# Mutating a minibinder against ribosomal protein L14e

The starting design is a helical minibinder of 82 residues, set against a helix and the neighboring strands of 50S ribosomal protein L14e from an Altiarchaeales archaeon.

Target sequence: MVAGSNPVGPTFGKISKNLKMIMKVGRVCRLVRGKYAGEYCVIVERLDKNFVVVDGDKIKRKKVNILHLEPLPDVIKIKKTYSSEKIKNLFRKEFLENYGK

Starting binder: PSLSELAFEVAENLLRDNGLPRDLRRLRREITSPRDALDFLISVLRRRGAISDDEARWANGESFERKVMVFLEVYRMQLAQQ

In silico complex, binder last:
């Protein structure tokens, strides 16, 4: 007897792709571990499957394990040419000023 | 809707809209906890090859609230791609 475990449609590969896109450049997150637990940040670079670089208002730009981040629905448009100062200003203006409304 | 209602809704929507009606019927019949609904969803997606073992481990490591948000966003992305 063959179990009914077969892949069922063309959208199956999209679930994995969509999961990967959650932790991508521009995603607003909350830190859940460490000294800055509870603080909000934005992903500015994806390093590999496990690590990203984040920036934020009260935190310095730093490398973080994605397991230590809680993703939010918010996404900020970031270009690679943006300085940390510009990214922090966009994060404050586009997210922090509107947060909780 | 409550977080609990959203958990069941997103699990059902992903199973239905990705052609997993047997797993959807099992969810409806056997799962009564919203936490178990998301755990069931992740387990089905891993078993069916829709997500990798690493992705399932990552999703399983999230709080209940974060799991709901993650899969709502996954579903929203799927709808936007249609």
């Amino acid at each position: 007897m063959v179990a009914g475990s077969n892949p069922v449609g063309p959208t199956f590969g999209k679930i994995s792709k969509n999961l990967k896109m959650i932790m991508k450049v521009g995603r607003v997150c909350r830190l859940v571990r460490g000294k800055y637990a509870g603080e909000y940040c934005v992903i500015v670079e994806r390093l590999d499957k496990n690590f990203v670089v984040v920036d934020g208002d009260k935190i310095k730009r730093k490398k973080v394990n994605i397991l230590h981040l809680e993703p939010l629905p918010d996404v900020i448009k970031i270009k690679k040419t943006y300085s940390s100062e510009k990214i922090k200003n966009l994060f404050r203006k586009e997210f922090l000023e509107n947060y909780g409304k | 809707p409550s977080l609990s209602e959203l958990a069941f809704e997103v699990a059902e929507n992903l199973l239905r809209d990705n052609g997993l009606p047997r797993d959807l019927r099992r969810l409806r019949r056997e799962i009564t906890s919203p936490r178990d609904a998301l755990d069931f969803l992740i387990s089905v997606l891993r078993r069916r090859g829709a997500i990798s073992d690493d992705e399932a481990r990552w999703a399983n490591g999230e709080s209940f609230e974060r799991k709901v948000m993650v899969f709502l966003e996954v579903y929203r992305m799927q709808l936007a791609q249609q």

Binder helices 4 and 5 form much of the interface. Their W58, V70, V74 and M77 cover a largely nonpolar patch around target L19 and I22, while binder N18, L20, L45, R48 and A50 gather around target F12 and I15. Salt bridges join binder D54, E55 and E73 to target K49, K20 and R27, respectively.

All structures and outcomes here are computed, from predicted complexes judged at their interface, and none is measured. Each variant is made from, and compared with, the best design so far.

## 1. Q81E

Binder Q81, at the end of helix 5, forms a hydrogen bond with target N18. With glutamate there, the variant comes out far behind in the prediction and has no reliable placement on the target. Glutamate keeps the shape of glutamine but gains a charge and cannot donate a hydrogen bond, either of which may upset the pairing.

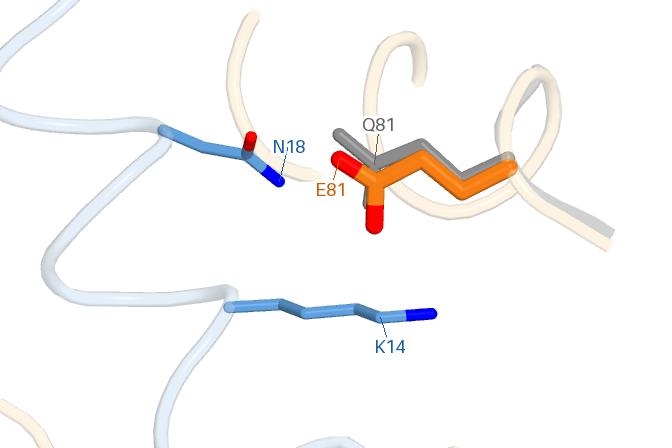
Q81E laid onto the earlier pose, with the old side chain gray, the new one orange, and target K14 and N18 blue. The close-ups each come from a single predicted structure, whose polar contacts are dashed; only those that persist from model to model count as bonds in the text.

## 2. E73H

In helix 5, binder E73 lies against target I22 and makes a salt bridge with target R27. Histidine puts the design far behind in the prediction, and its position on the target becomes uncertain. A mostly neutral ring is probably a poor substitute for a carboxylate facing arginine.

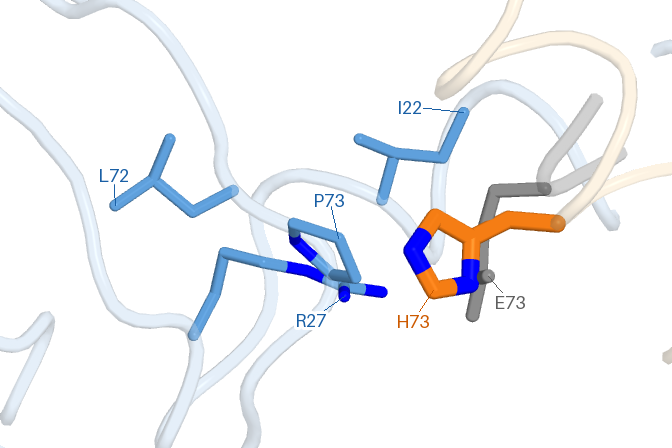
E73H beside target I22, R27, L72 and P73.

## 3. L20Q

Binder L20 sits in a loop and rests on the ring of target F12. The glutamine variant falls far behind, with no dependable predicted complex. A polar amide likely covers an aromatic ring less well than leucine does.

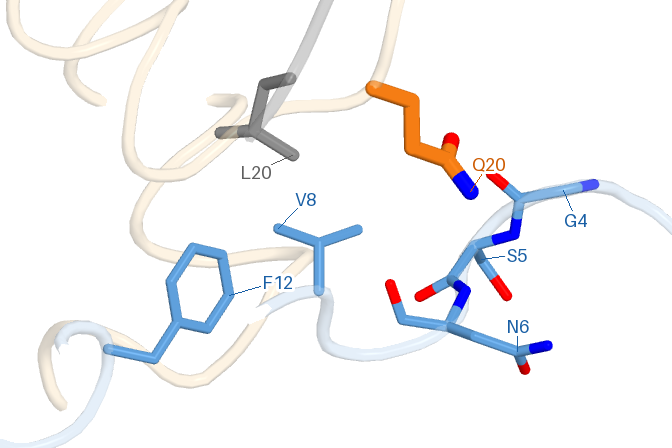
L20Q laid onto the earlier pose, near target N6, V8 and F12.

## 4. R66L

Binder R66, in helix 5, lies along target E70 and P71. Changing it to leucine leaves the variant far behind in the prediction, without a clear binding arrangement. Arginine offers length and a positive charge near the target glutamate, and leucine may lose out on both.

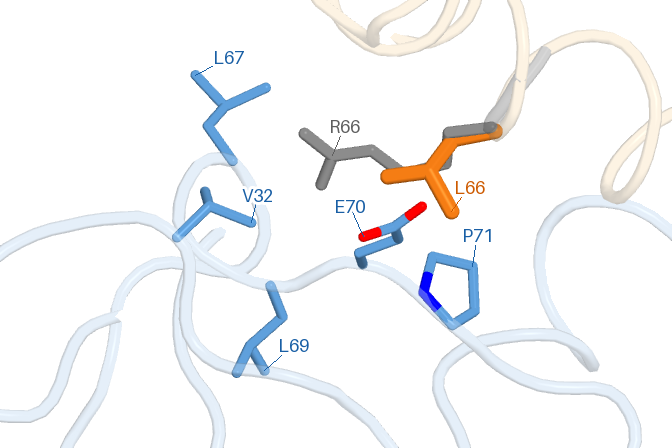
R66L laid onto the earlier pose, near target L69, E70 and P71.

## 5. D54E, W58L, R66T and V70I

In binder helix 4, D54 pairs with target K49, and W58 spreads over target L19, I22, M23, I66 and L67. In helix 5, R66 meets target E70 and P71, and V70 meets target I22. Together the mutations come out far behind, and the prediction cannot place the binder with confidence. Losing the broad tryptophan ring is a plausible cause, though the four effects cannot be separated.

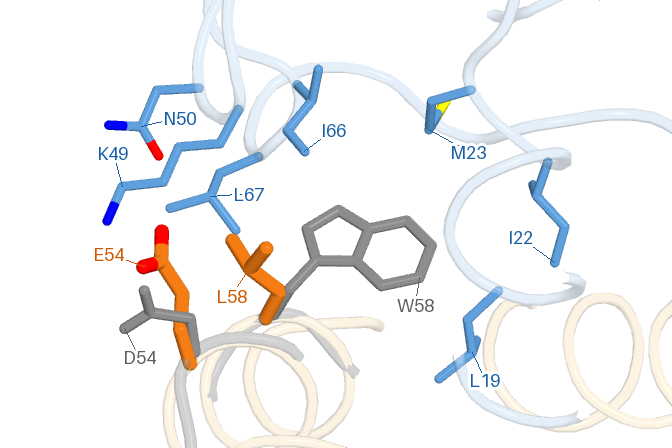
W58L and D54E laid onto the earlier pose, near target L19, I22, M23, K49 and L67.

## 6. E73D

This mutation shortens binder E73, the partner of target R27 and I22, by one methylene group. The variant lands far behind in the prediction and lacks a trustworthy pose. Since aspartate keeps the charge, this result and E73H together suggest that the position needs both the acid and the reach of glutamate.

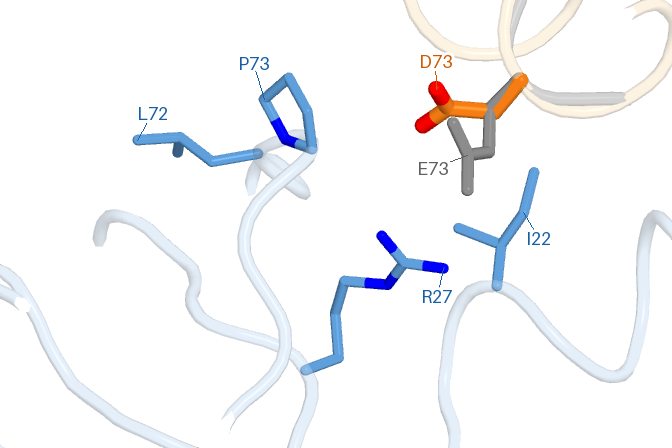
E73D laid onto the earlier pose, near target I22 and R27.

## 7. V70L

Binder V70 presses against target I22 from helix 5. Leucine comes out behind in the prediction, and the docking is uncertain. Both side chains are nonpolar, so the likely difficulty is fitting a longer, differently branched one into the same space.

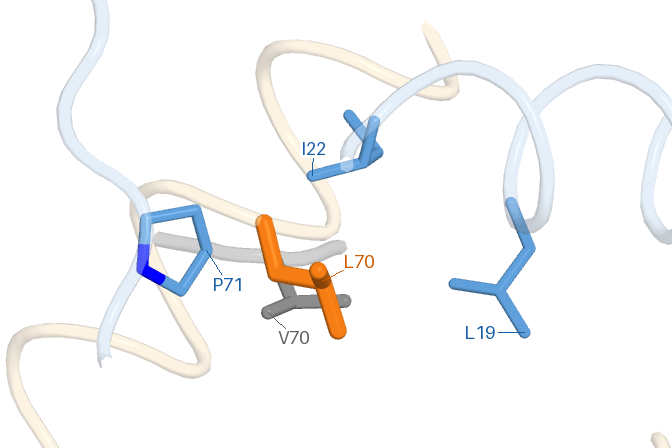
V70L beside target L19, I22 and P71.

## 8. G19Y, R48I, E55R and V70P

Binder G19, in a loop, grazes target V8, while R48 in helix 3 leans on target F12. Binder E55 in helix 4 touches target L19, hydrogen bonds to S16 and pairs with K20, and binder V70 contacts target I22. The prediction puts this combination far behind and gives it no reliable pose. Arginine could repel target K20 and proline could distort helix 5, but neither is tested alone.

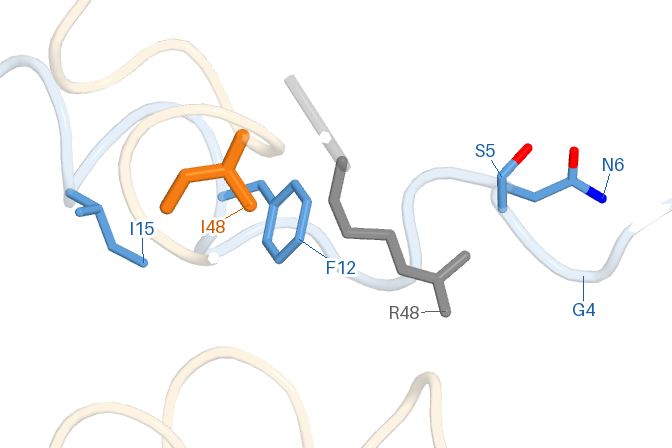
R48I laid onto the earlier pose, near target N6, F12 and I15.

## 9. R22N

Binder R22, in helix 2, has no lasting contact with the target. With asparagine in its place, the variant comes out far ahead in the prediction and becomes the best design so far.

The new residue only brushes target N6. Elsewhere, binder N18 gains hydrogen bonds to the backbone of target G9 and F12, and binder R66 gains one to the backbone of target I66. Binder A50 loses its backbone bond to target S16, and binder M69 and V74 lose touch with target P73 and N18, respectively. The asparagine's own contact hardly explains the gain, which may come indirectly from a resettling of the nearby loop.

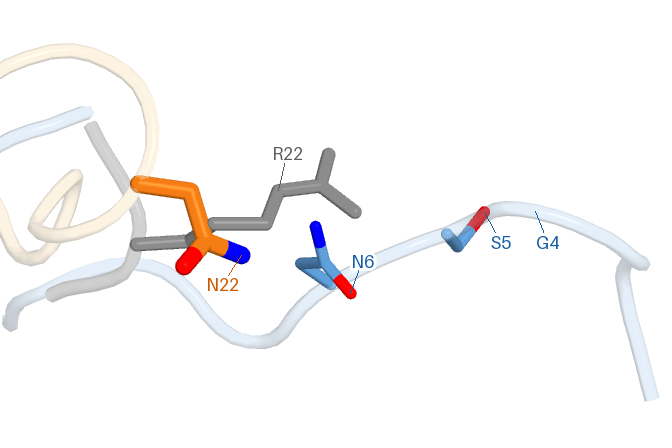
R22N beside target G4, S5 and N6.

## 10. R76L

In the design now carrying R22N, binder R76 in helix 5 rests against target P73. The leucine variant comes out far behind, with no convincing predicted complex. Arginine's long stem may reach the proline where leucine cannot, although that contact says little about why the loss is so large.

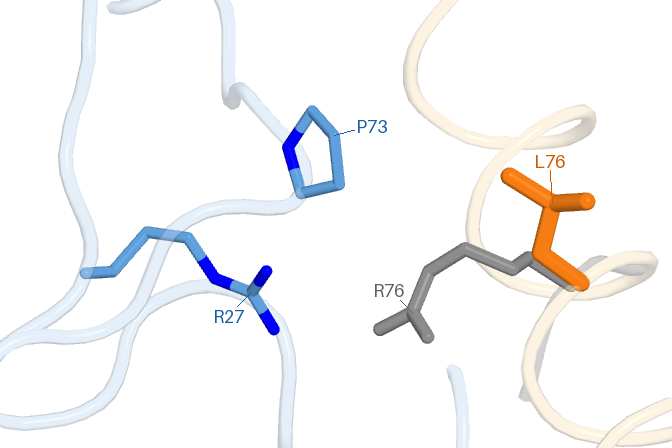
R76L laid onto the earlier pose, near target R27 and P73.

## 11. E62L

Binder E62, in the loop between helices 4 and 5, forms a salt bridge with target R33 and a hydrogen bond with target H68. Leucine comes out ahead in the prediction and is carried forward along with R22N.

L62 lies against target E70. Binder W58 leaves target I22, meeting P71 and hydrogen bonding to the backbone of L69. Binder M69 regains target P73, while binder E55 loses packing against target S16 and K20. Exposed polar pairs often contribute little because water competes for them. Removing an acid near target E70 may be worth more here, letting the binder settle against the strand.

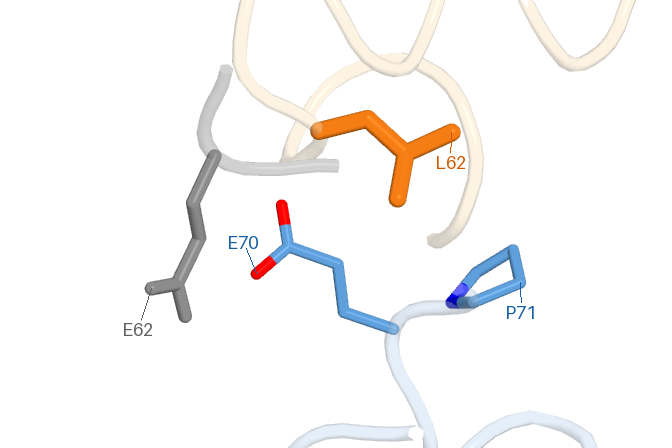
E62L beside target E70 and P71, with the old binder laid onto the new pose.

## 12. N18E, A50I, L62F and V70S

Binder N18, in helix 1, hydrogen bonds to target T11 and the F12 backbone. Both it and binder loop residue A50 touch target F12 and I15, while binder L62 and V70 meet target E70 and I22, respectively. This variant finishes far behind in the prediction, its placement unresolved. Serine would put a hydroxyl against a nonpolar surface and glutamate would remove a hydrogen bond donor, but the blame cannot be assigned.

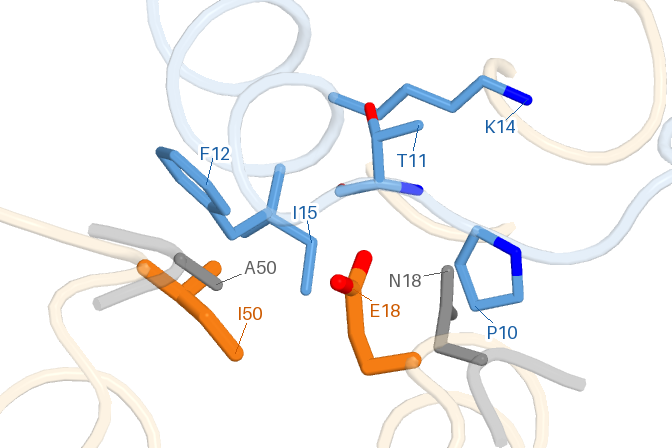
N18E and A50I beside target T11, F12 and I15.

## 13. N18A, R48M, R66K and F71P

Binder N18 and R48 both contact target F12, with N18 also bonding to target T11. In helix 5, binder R66 now lies on target E70 and L72, and binder F71 skims target L19. The four mutations leave the design far behind in the prediction, with no secure pose. Alanine cannot make side-chain hydrogen bonds and proline tends to break a helix, so there is more than one possible cause.

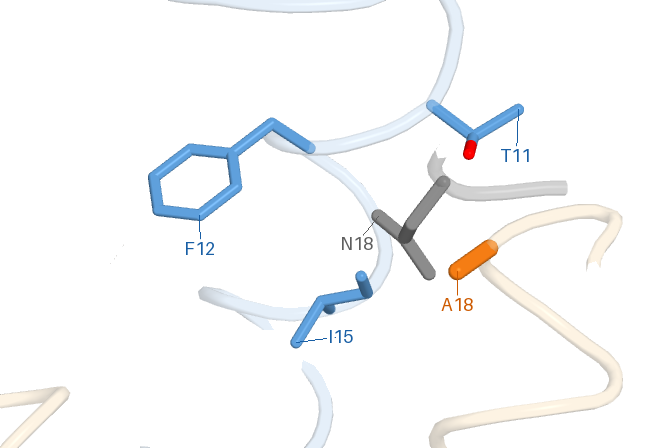
N18A beside target T11, F12 and I15.

## 14. L38M

Binder L38, in helix 3, makes no persistent contact with the target. Methionine comes out about level in the prediction, so the best design so far is unchanged. M38 also stays clear of the target, although binder F71 now rests on target L19. An exchange of similar nonpolar side chains away from the interface seems to matter little.

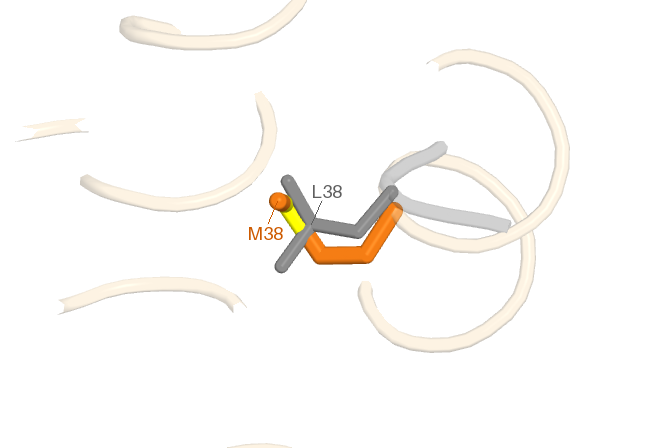
L38M, with no target residue close enough to be drawn.

## 15. L45R, A50W, R66M and M77Y

Binder L45 in helix 3 touches target I15, and binder A50 touches target F12 and I15. In helix 5, R66 meets target E70 and L72, while M77 covers target N18, M21 and I22. The result is far behind in the prediction, and no pose can be trusted. A charge beside target I15 or crowding by the new aromatic rings could be responsible.

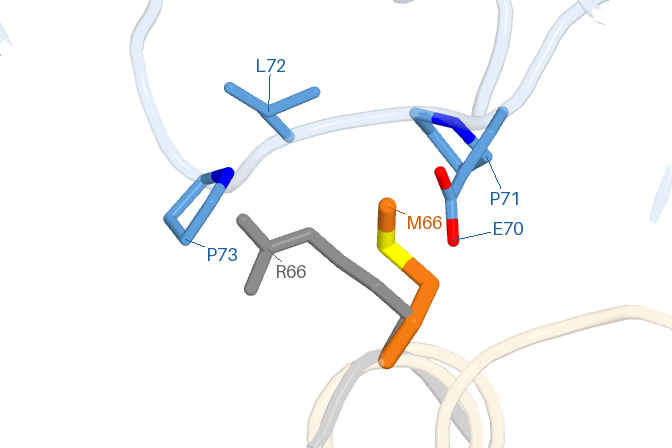
R66M laid onto the earlier pose, near target E70, P71 and L72.

## 16. G19N, L62K, R66F and Q81E

Binder G19 lightly touches target P7 and V8, binder L62 and R66 share target E70, and binder Q81 bonds to target N18. This set comes out far behind, without a dependable predicted placement. Q81E was very costly alone in the starting design and may be enough to explain the result, so little can be learned about the others.

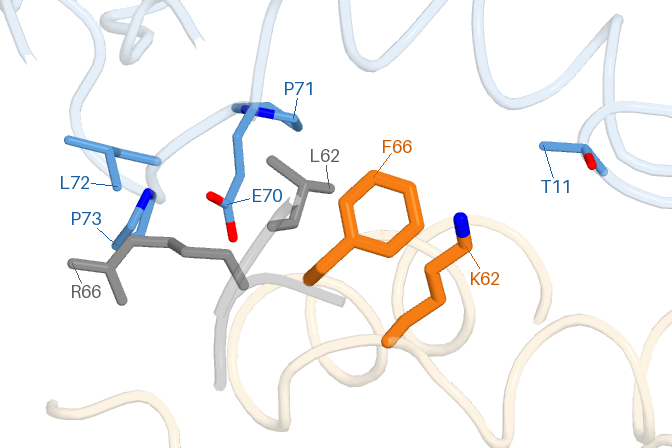
R66F and L62K beside target E70, P71 and L72.

## 17. R35D, L38M, A50D and N60R

Of these binder residues, only A50 has steady contacts, with target F12 and I15. R35 and L38 lie in helix 3, and N60 in helix 4. The combination comes out ahead in the prediction, and all four mutations join the best design so far.

D50 keeps target I15, leaves F12 and restores the backbone hydrogen bond to target S16. The other three still make no steady contact. Binder I51 now rests on target L19 and binder E55 on target S16, while binder N18 loses its links to target T11 and F12. A closer fit along the target helix may underlie the gain. L38M made little difference alone, but the credit cannot be pinned on any one mutation.

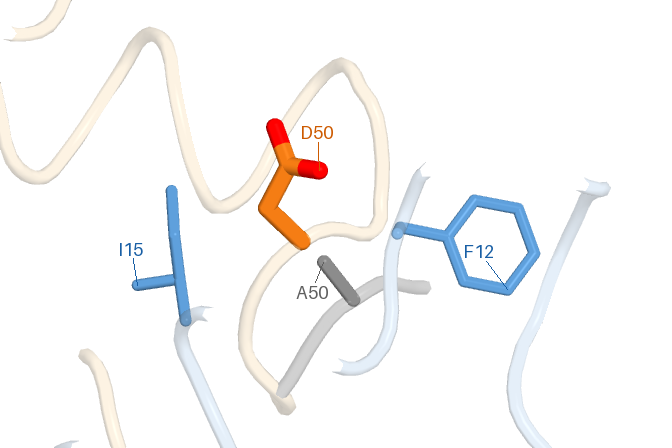
A50D beside target F12 and I15.

## 18. L45Q

Binder L45 supplies a nonpolar contact from helix 3 to target I15. Glutamine sends the variant far behind in the prediction.

The binder shifts, and Q45 meets target L19 instead. Binder D50 loses target I15 and S16, and binder E55 loses its hydrogen bond to target S16. New salt bridges, from binder R66 to target E70 and binder E73 to target K24, do not compensate. The leucine probably holds this part of the binder in register with the target helix.

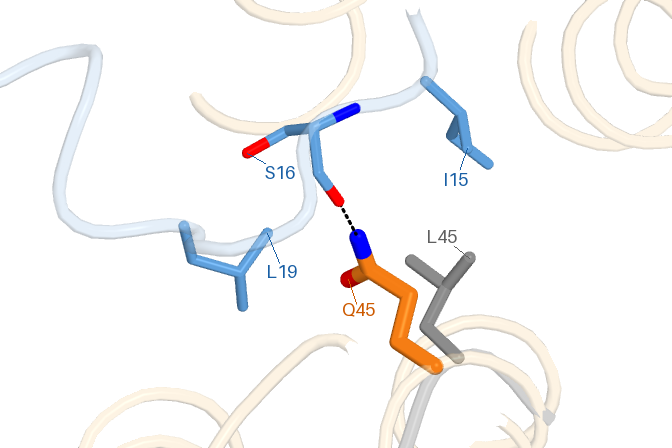
L45Q beside target I15, S16 and L19, with the old binder laid onto the new pose.

## What the predictions favor

The best design overall is variant 17, which carries R22N, R35D, L38M, A50D, N60R and E62L. It comes out far ahead of the start in the prediction, with a confidently modelled interface.

Final binder: PSLSELAFEVAENLLRDNGLPNDLRRLRREITSPDDAMDFLISVLRRRGDISDDEARWARGLSFERKVMVFLEVYRMQLAQQ

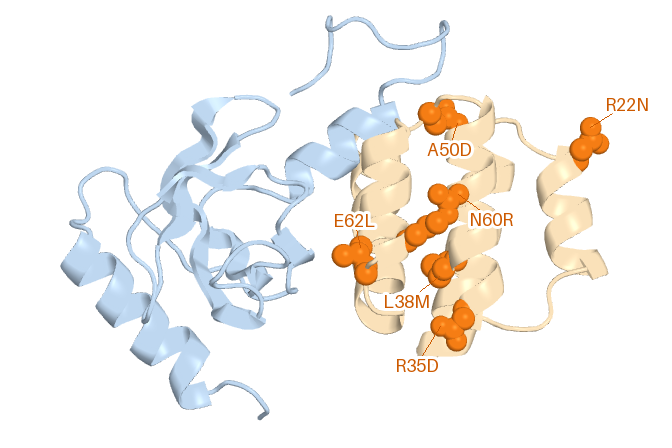
The whole final complex, with the target pale blue, the binder pale orange, and side chains that differ from the start as orange spheres.

The predictions favor close nonpolar packing along the target helix: leucine at binder position 45 against target I15, I51 and V74 against target L19, and a compact valine at 70, together with M77, against target I22. On the neighboring strand and loops, binder W58 covers target M23, L67 and P71, and binder M69 covers target P71 to P73. Beside target E70, leucine is preferred to glutamate at binder position 62, and arginine to leucine at 66.

Polar contacts border this patch. Binder D50 bonds to target S16 through its backbone, binder E55 engages target S16 and K20, and a neutral glutamine at 81 pairs with target N18. Glutamate is favored at 73, although it retains only its contact with target I22 in the final model. Asparagine at 22 is strongly favored despite lying at the margin. Support for W58, E55 and M77 rests mainly on their contacts, since none is mutated alone.

The predictions argue against glutamine at binder positions 20 and 45, leucine at 66, 70 and 76, histidine or aspartate at 73, and glutamate at 81. They also caution against trading well-seated contacts along the target helix for additional salt bridges.